The target was a HIT family protein from the Terrabacteria group.

Target sequence: MCKQGRPDETEHGVRFFAGEVADAYLQRAKIQRGYSVVVWRGRHVAEPTELSPEEASQYWLEVLDAGRRIERAFEPVKLNYDLLGNSLPHLHTHVVPRYADDPKPGWPFPFPEDEPEPIDDDELRRDVQALRAPG

Starting nanobody, numbered sequentially like the target: QVQLQESGGGLVQAGGSLRLSCAASGRTLSDYDNGWYRQAPGKEREFVATIDSGGGTYYADSVKGRFTISRDNAKNTVYLQMNSLKPEDTAVYYCAVFDLAGGPYIYWGQGTQVTVSS

Co-folded model of the target and the binder:
């Protein structure tokens, strides 16, 4: 596959975790503090039901590992795990932290229609270091 | 920002072939996921094919074995080779750039019309 396939940094995110089957990226866009995406690595998988039980278990464990890193670094009230794929067919999971000042309590996070400006570079670096730190 | 320009569309008879091109400027395509989508009149835009930053390719079931996505990094261009075309392939084809590791945002070209006559 894309071997190492996924770069450590892209225009949109910085990888803080490279697992056995997935990669986790902190998002640059100023959408929500700690918003990250976990992306399945390897063969194309559009639906999670295409995974073997072993693959599905490992994928979910890696999503949870990303989640625990996010919980430790950002201390949200809750995490949302959005596994959608309506437009982008390859398996990925949005991990969206929710805080006490939630913009729309009780509802899915209201993503902006257009991609917002990136977060401050110093903040990004601090956040990535926190996410990479041993637990 | 990335600027995307599609070309190579046109009218072709069923069973024929076309090659679509998407030239990019402002960004290096091989650093991103690139794709082709299509939209027939009165229908929603649908996924056709992607090539990821590492060269891995993925196809919609309706085009597997007939269409091939490829990328020429030296020309910063992504291609869609369409063989064994059917009238059902008639649509506007859009080049797309996105980062699967990023948020939900997709960057689109202007589209090129493909019409397959029976």
């Amino acid at each position: 596959m894309c071997k190492q396939g996924r770069p450590d940094e892209t225009e949109h995110g910085v990888r803080f975790f490279a697992g056995e089957v997935a990669d986790a990226y902190l998002q640059r866009a100023k959408i929500q503090r700690g918003y990250s995406v976990v992306v399945w690595r390897g063969r194309h998988v559009a639906e999670p039901t295409e995974l073997s039980p072993e693959e599905a278990s490992q994928y979910w464990l890696e999503v949870l590992d990303a989640g625990r890193r996010i919980e430790r670094a950002f201390e949200p009230v809750k995490l949302n795990y959005d596994l959608l794929g309506n437009s982008l067919p390859h398996l990925h999971t949005h991990v969206v932290p929710r805080y006490a000042d939630d913009p729309k309590p009780g509802w899915p996070f209201p993503f902006p229609e257009d991609e917002p400006e990136p977060i401050d570079d110093d903040e990004l670096r601090r956040d990535v270091q926190a996410l990479r730190a041993p637990g | 920002q990335v600027q995307l320009q599609e070309s190579g569309g046109g009218l072709v008879q069923a069973g024929g072939s076309l090659r679509l091109s998407c030239a990019a400027s402002g960004r290096t395509l091989s650093d991103y996921d690139n794709g082709w989508y299509r939209q027939a009149p009165g229908k929603e835009r649908e996924f056709v094919a992607t090539i990821d930053s590492g060269g891995g390719t993925y196809y919609a079931d309706s085009v597997k074995g007939r269409f091939t996505i490829s990328r020429d990094n030296a020309k910063n261009t992504v291609y869609l080779q369409m063989n064994s075309l059917k009238p059902e392939d008639t649509a506007v084809y859009y080049c797309a750039v996105f980062d699967l590791a990023g948020g939900p945002y997709i960057y689109w070209g202007q589209g090129t019309q493909v019409t397959v006559s029976s």

All structures here were modeled, and every effect on binding is a prediction rather than a measurement.

## Candidate 1

Y32L/D99Q altered two polar contacts. Nanobody Y32, in CDR1, had packed against and hydrogen-bonded to target E11, while D99, in CDR3, had hydrogen-bonded to target T10 and rested on T10 and H12.

The pair was predicted to be damaging. L32 made no steady contact, Q99 kept only H12, and the nanobody shifted, losing backbone hydrogen bonds with target Q27 and P112. The original polar side chains may have helped hold CDR3 in register.

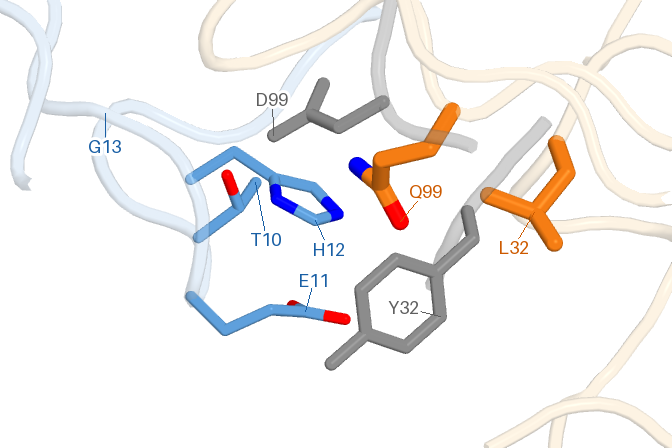
Y32L/D99Q beside target T10, E11 and H12, with old side chains gray, new ones orange and target residues blue. The close-ups each come from a single predicted structure, whose polar contacts are dashed; only those that persist from model to model count as bonds in the text.

## Candidate 2

A101L/Y105L put two leucines into the starting CDR3. A101 had sat against target Y25, its backbone bonded to Q27. Y105 had lain on target D114 and E115 and hydrogen-bonded to the P112 backbone.

Computed binding went down sharply, and no reliable pose emerged. Crowding at 101 or loss of the polar ring at 105 could have been responsible.

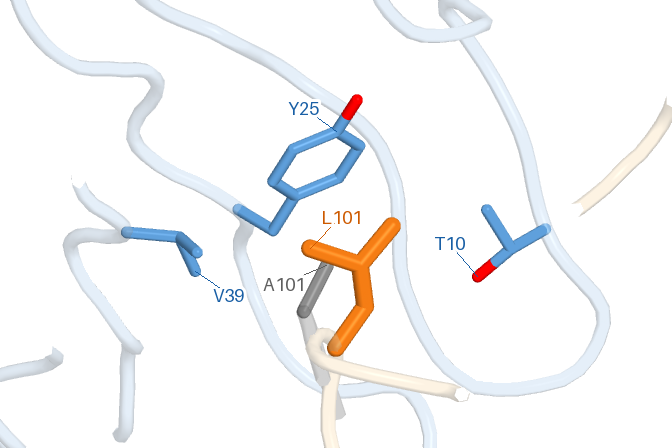
A101L with target T10, Y25 and V39.

## Candidate 3

In G54I/F98N, the CDR2 glycine had no steady partner, whereas F98, in CDR3, had packed against target L88.

This combination was expected to hurt, and its placement was uncertain. A small polar amide probably made a poor cover for leucine, though replacing a flexible glycine may also have strained CDR2.

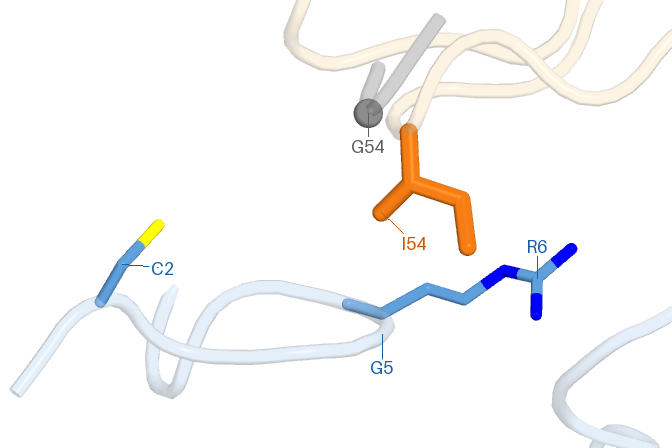
G54I near target C2, G5 and R6.

## Candidate 4

D99H/Y105H placed histidine at two CDR3 positions, one touching target T10 and H12, the other target P112, D114 and E115.

Predicted affinity fell steeply, with no dependable model of the complex. Histidine lacks both aspartate's negative charge and tyrosine's reach, and either might have mattered. The starting nanobody remained the template, the best design so far.

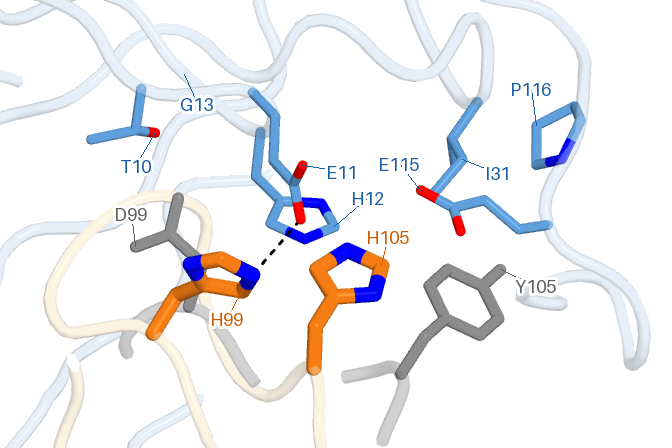
D99H/Y105H with target T10, H12, I31, E115 and P116.

## Candidate 5

D52E/Y59S/F98Y/Y105W spanned two loops. In CDR2, D52 had only grazed target M1 and C2, and Y59 had no steady contact. In CDR3, F98 had covered target L88, and Y105 had met target P112, D114 and E115.

The set was computed to be favorable and became the template. W105 kept the hydrogen bond to the P112 backbone and extended its packing to target A29, I31, F111, P112 and P116. Y98 stayed on L88, E52 and S59 contributed little contact, and nanobody Y58 gained target P89. The broad indole ring was the likeliest source of the gain, although it was not tested alone.

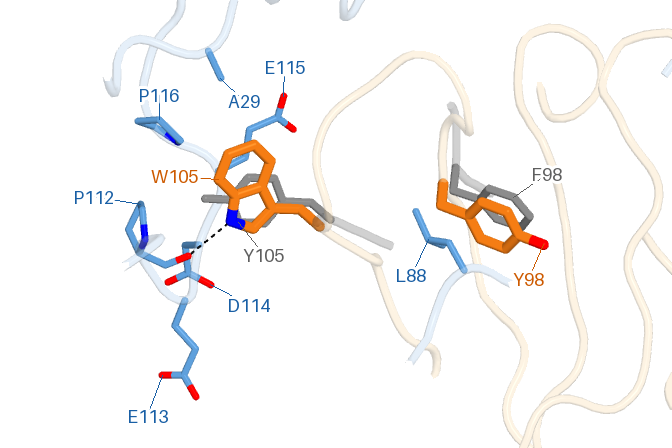
F98Y/Y105W with target A29, L88 and P112 through P116.

## Candidate 6

Next came Y58H/L100I/G102S/I106T. CDR2's Y58 had packed on target H44 and P89. In CDR3, L100 had touched target H90, I106 had touched L88, and G102 had brushed H12, Q27, V37 and H94.

Together they were predicted to be severely damaging, leaving no trustworthy pose. Positions 58 and 106 became less hydrophobic, and serine may have crowded the glycine's site, but these effects could not be separated.

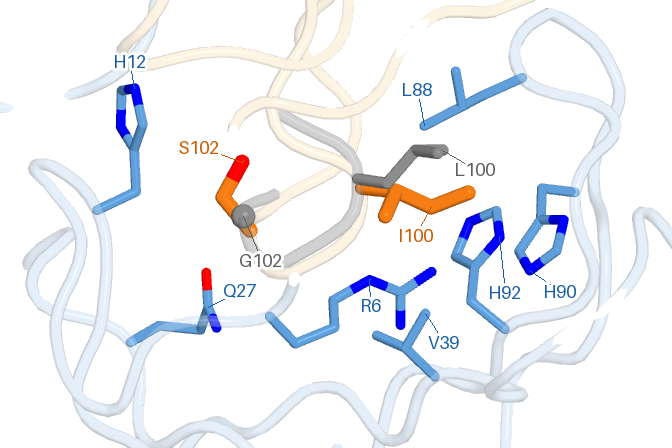
L100I/G102S among target H12, Q27, V39, L88 and H90.

## Candidate 7

T50I/S53G/Y58G/D99G introduced three glycines and an isoleucine. In CDR2, T50 and S53 had lightly touched target P89 and R6, respectively, and Y58 had rested on H44 and P89. CDR3's D99 had engaged target T10 and H12.

Computed binding dropped a long way, and the nanobody found no convincing placement. Removing two contacting side chains while loosening both loops was a plausible cause.

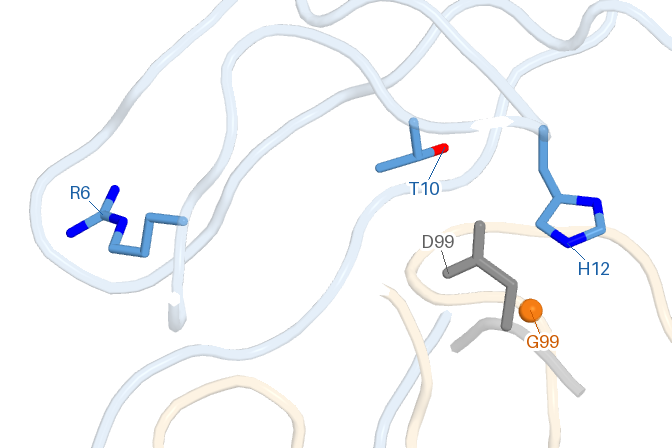
D99G beside target R6, T10 and H12.

## Candidate 8

R27T/Y98L replaced the CDR1 arginine that formed a salt bridge with target E11 and the CDR3 ring on target L88.

The result was computed to be strongly unfavorable, without a credible pose. Threonine could not supply the charge, and leucine, though hydrophobic, may have covered L88 less well than a flat ring.

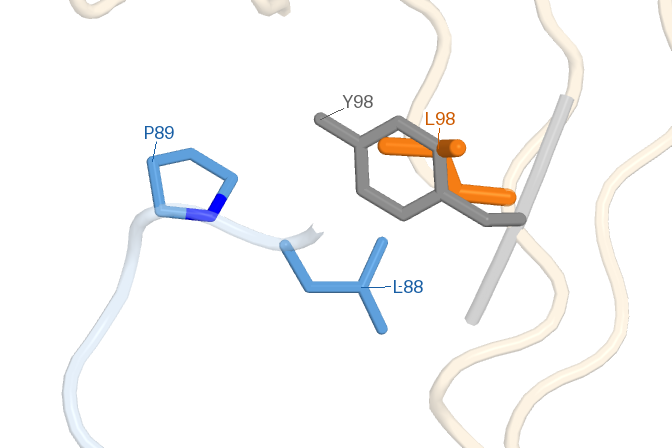
Y98L near target L88 and P89, with the variant laid onto the template's pose.

## Candidate 9

G103R/P104Y enlarged two CDR3 neighbors. The G103 backbone had hydrogen-bonded to target Q27, and P104 had packed on target H94 and F111.

Predicted affinity fell substantially. R103 kept the backbone bond and reached target Y35, H94 and F111, while Y104 met I31, P112 and E115. However, the pose shifted, pulling nanobody W105 off target A29 and F111, and Y58 off P89. The added bulk apparently made new contacts at the expense of better ones.

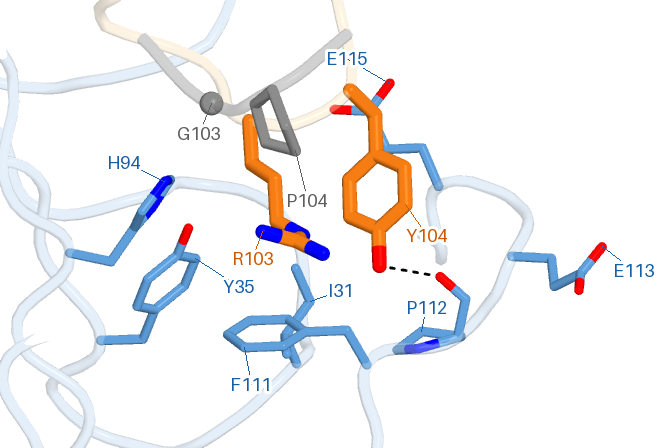
G103R/P104Y with target I31, Y35, H94, F111 and P112, the old binder laid onto the new pose.

## Candidate 10

Y32N/D99T offered other polar groups in place of Y32, which had packed on and hydrogen-bonded to target E11, and D99, which had met target T10 and H12.

These substitutions were expected to hurt badly. Both new residues hydrogen-bonded to H12, and N32 also to E11, but the ring packing and the T10 bond disappeared, as did nanobody Y58's contact with target P89. Fresh hydrogen bonds seemingly could not replace the original shape and charge.

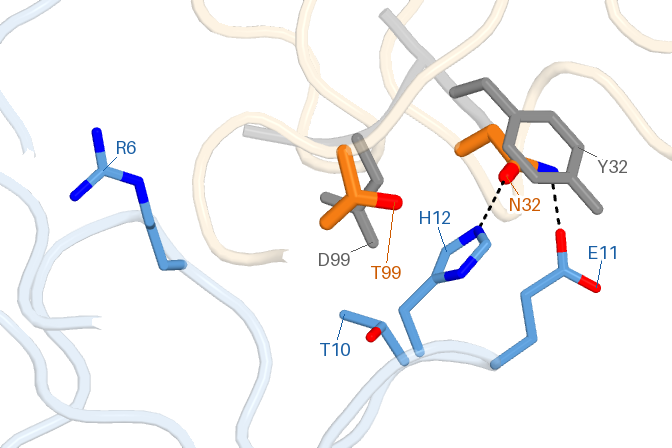
Y32N/D99T with target R6, T10, E11 and H12.

## Candidate 11

R27W/E52V/Y58M/D99V installed four hydrophobic residues. R27 had paired with target E11, E52 had skimmed R6, Y58 had lain on H44 and P89, and D99 had contacted T10 and H12.

Computed binding went far down, and the pose could not be resolved. Stripping three charges from positions facing a polar target loop was one likely reason.

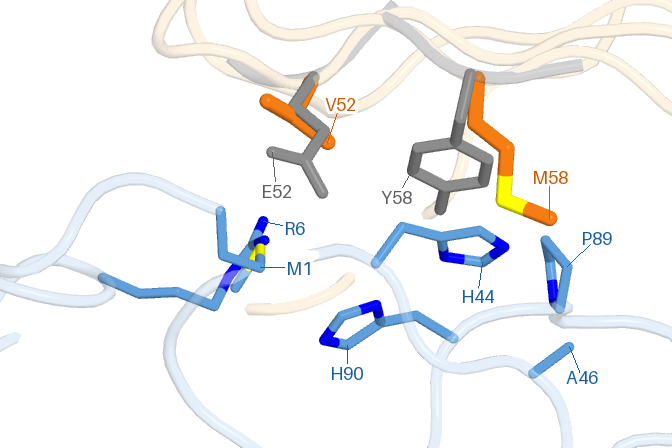
E52V/Y58M near target R6, H44 and P89, with the variant laid onto the template's pose.

## Candidate 12

Y58F/Y98F removed two hydroxyls, from the CDR2 ring on target H44 and P89 and the CDR3 ring on target L88. This restored the starting residue at 98.

The change was predicted to be advantageous, making this the new template. Both rings kept their partners, and nanobody L100 now packed on P89. Perhaps plain rings suited this largely nonpolar patch. The contacts did not fully explain the gain, since target E11 lost its salt bridge with nanobody R27 and its hydrogen bond with Y32, and lay near the like-charged D31.

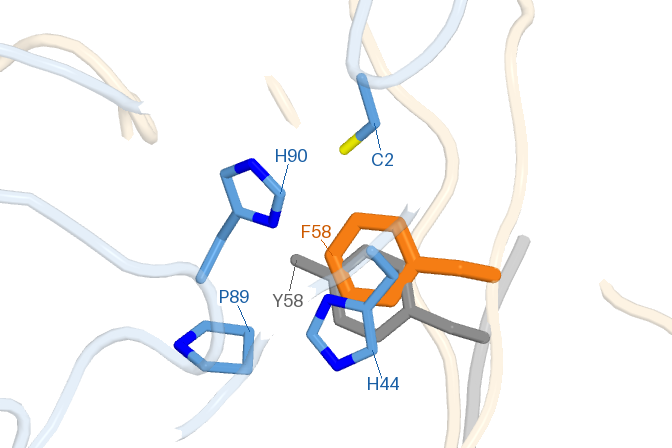
Y58F with target H44, P89 and H90.

## Candidate 13

F58L/L100V trimmed two hydrophobic residues. F58 had touched target H44 and P89, and L100 had also packed on P89.

Predicted affinity fell. L58 retained both partners, but V100 traded P89 for target V39, H90 and H92, and nanobody D99 lost its bond to target T10. The smaller side chains may have enclosed the proline less snugly.

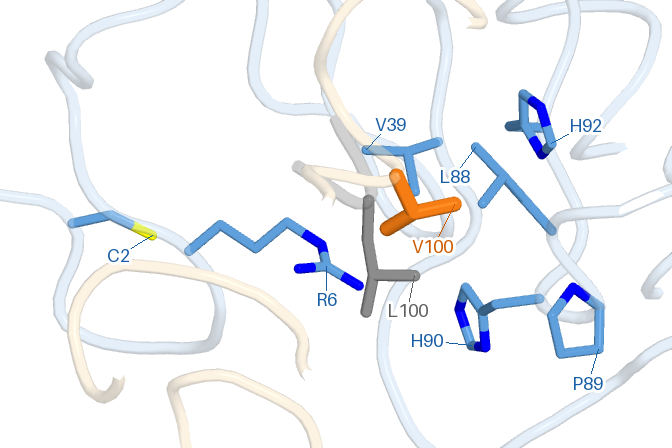
L100V among target V39, L88, P89, H90 and H92.

## Candidate 14

G54S/W105I changed a CDR2 glycine with no steady contact and the CDR3 tryptophan that spanned target A29, I31 and much of F111 through P116.

The pair was computed to be highly unfavorable, and no pose was well supported. Isoleucine has neither indole's breadth nor its hydrogen-bond donor, which made 105 the stronger suspect, though the glycine could also have mattered.

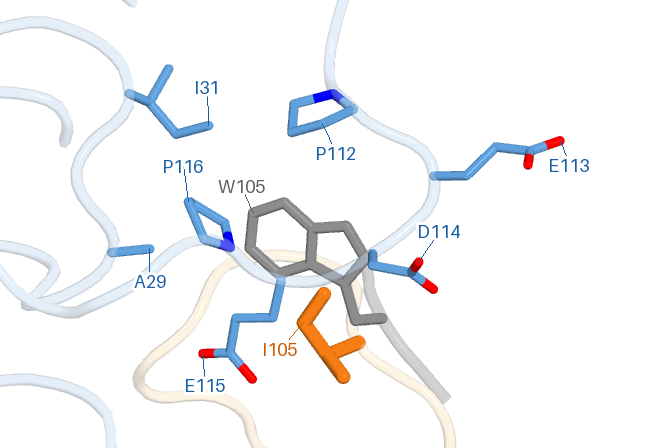
W105I near target A29, I31 and P112 through P116, with the variant laid onto the template's pose.

## Candidate 15

Y32N/D33H/F58W/Y107E touched all three CDRs. Y32 had packed on target E11 and H12, D33 had grazed M1, F58 had covered H44 and P89, and Y107 had hydrogen-bonded to E115.

Computed binding went down. N32 made only glancing contact, H33 and E107 had no steady partners, and W58 exchanged P89 for target H90. Nanobody R27 regained its salt bridge to target E11, but this apparently did not offset the lost packing and a possible repulsion between the new glutamate and target E115.

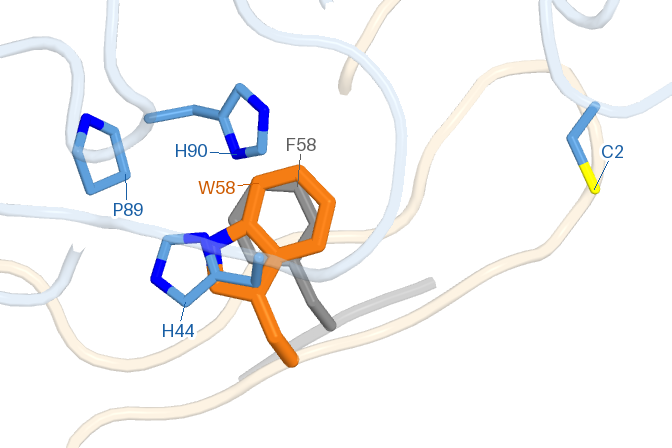
F58W with target H44, P89 and H90.

## Candidate 16

R27K/S53L changed one residue in CDR1 and one in CDR2. Neither had a steady target contact in the template.

Predicted affinity rose, and both were carried forward. K27 formed a salt bridge with target E11, and L53 packed on target P7. Nanobody D33 and D99 both paired with target R6, Y32 recovered its bond to E11, and D31 no longer sat close to that glutamate. Better charge pairing and a new hydrophobic contact probably contributed, though neither substitution was isolated.

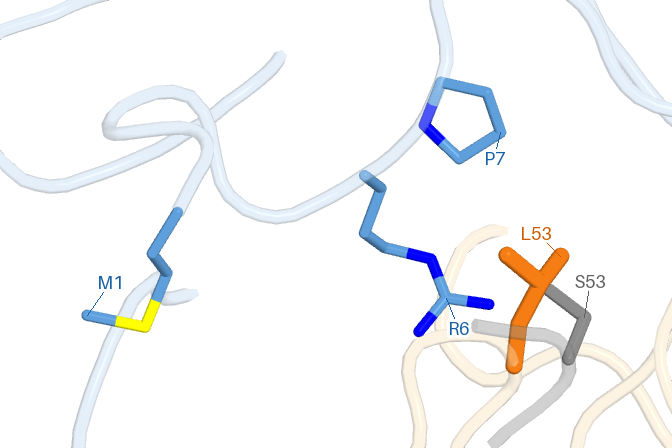
S53L beside target M1, R6 and P7.

## Candidate 17

Y32T/F58T replaced two rings with threonine. Y32 had packed on target E11 and H12 and hydrogen-bonded to E11, while F58 had rested on target H44 and P89.

The outcome was predicted to be very damaging. T32 scarcely reached E11, and T58 kept only H44. Threonine was probably too short to span these surfaces.

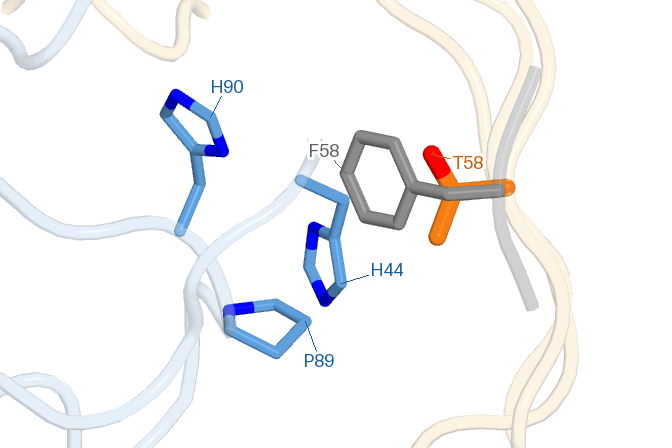
F58T with target H44, P89 and H90.

## What the predictions favored

Candidate 16 was the best overall, carrying R27K/D52E/S53L/Y58F/Y59S/Y105W. Its modeled interface was confident, and its predicted binding far exceeded that of the starting nanobody.

Final sequence: QVQLQESGGGLVQAGGSLRLSCAASGKTLSDYDNGWYRQAPGKEREFVATIELGGGTFSADSVKGRFTISRDNAKNTVYLQMNSLKPEDTAVYYCAVFDLAGGPWIYWGQGTQVTVSS

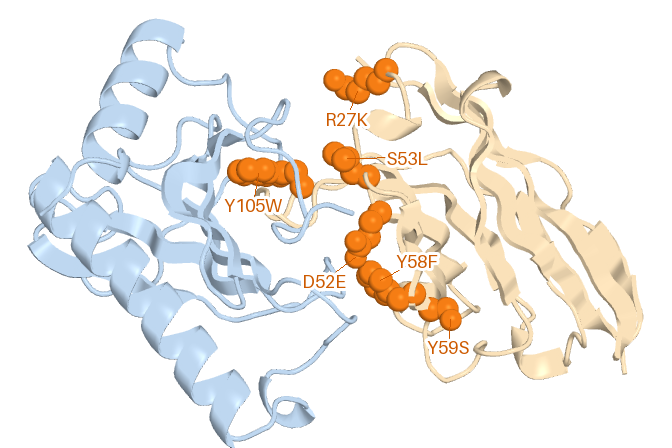
The final complex, with the target pale blue, the nanobody pale orange and side chains that differ from the start as orange spheres.

Because substitutions always came in groups, preferences at single positions remained inferences. The predictions favored tryptophan at nanobody 105, lying across target A29, I31 and the F111 to P116 loop and bonding to the P112 backbone, with Y107 bonded to target E115. Around target L88 and P89 they favored phenylalanine at 58 and 98 and leucine at 100, supported by I106 and framework Y37 and F47.

The target loop from R6 to H12 called for matched charges and some packing: lysine at nanobody 27 and tyrosine at 32 for E11, aspartates at 33 and 99 for R6, and leucine at 53 for P7. Nanobody E52 and S59 had no evident role.

The predictions argued against replacing D99, shrinking the rings at 32, 58, 98 or 105, or adding bulk to nanobody residues 101 through 104, where a compact loop presented its backbone to target Q27.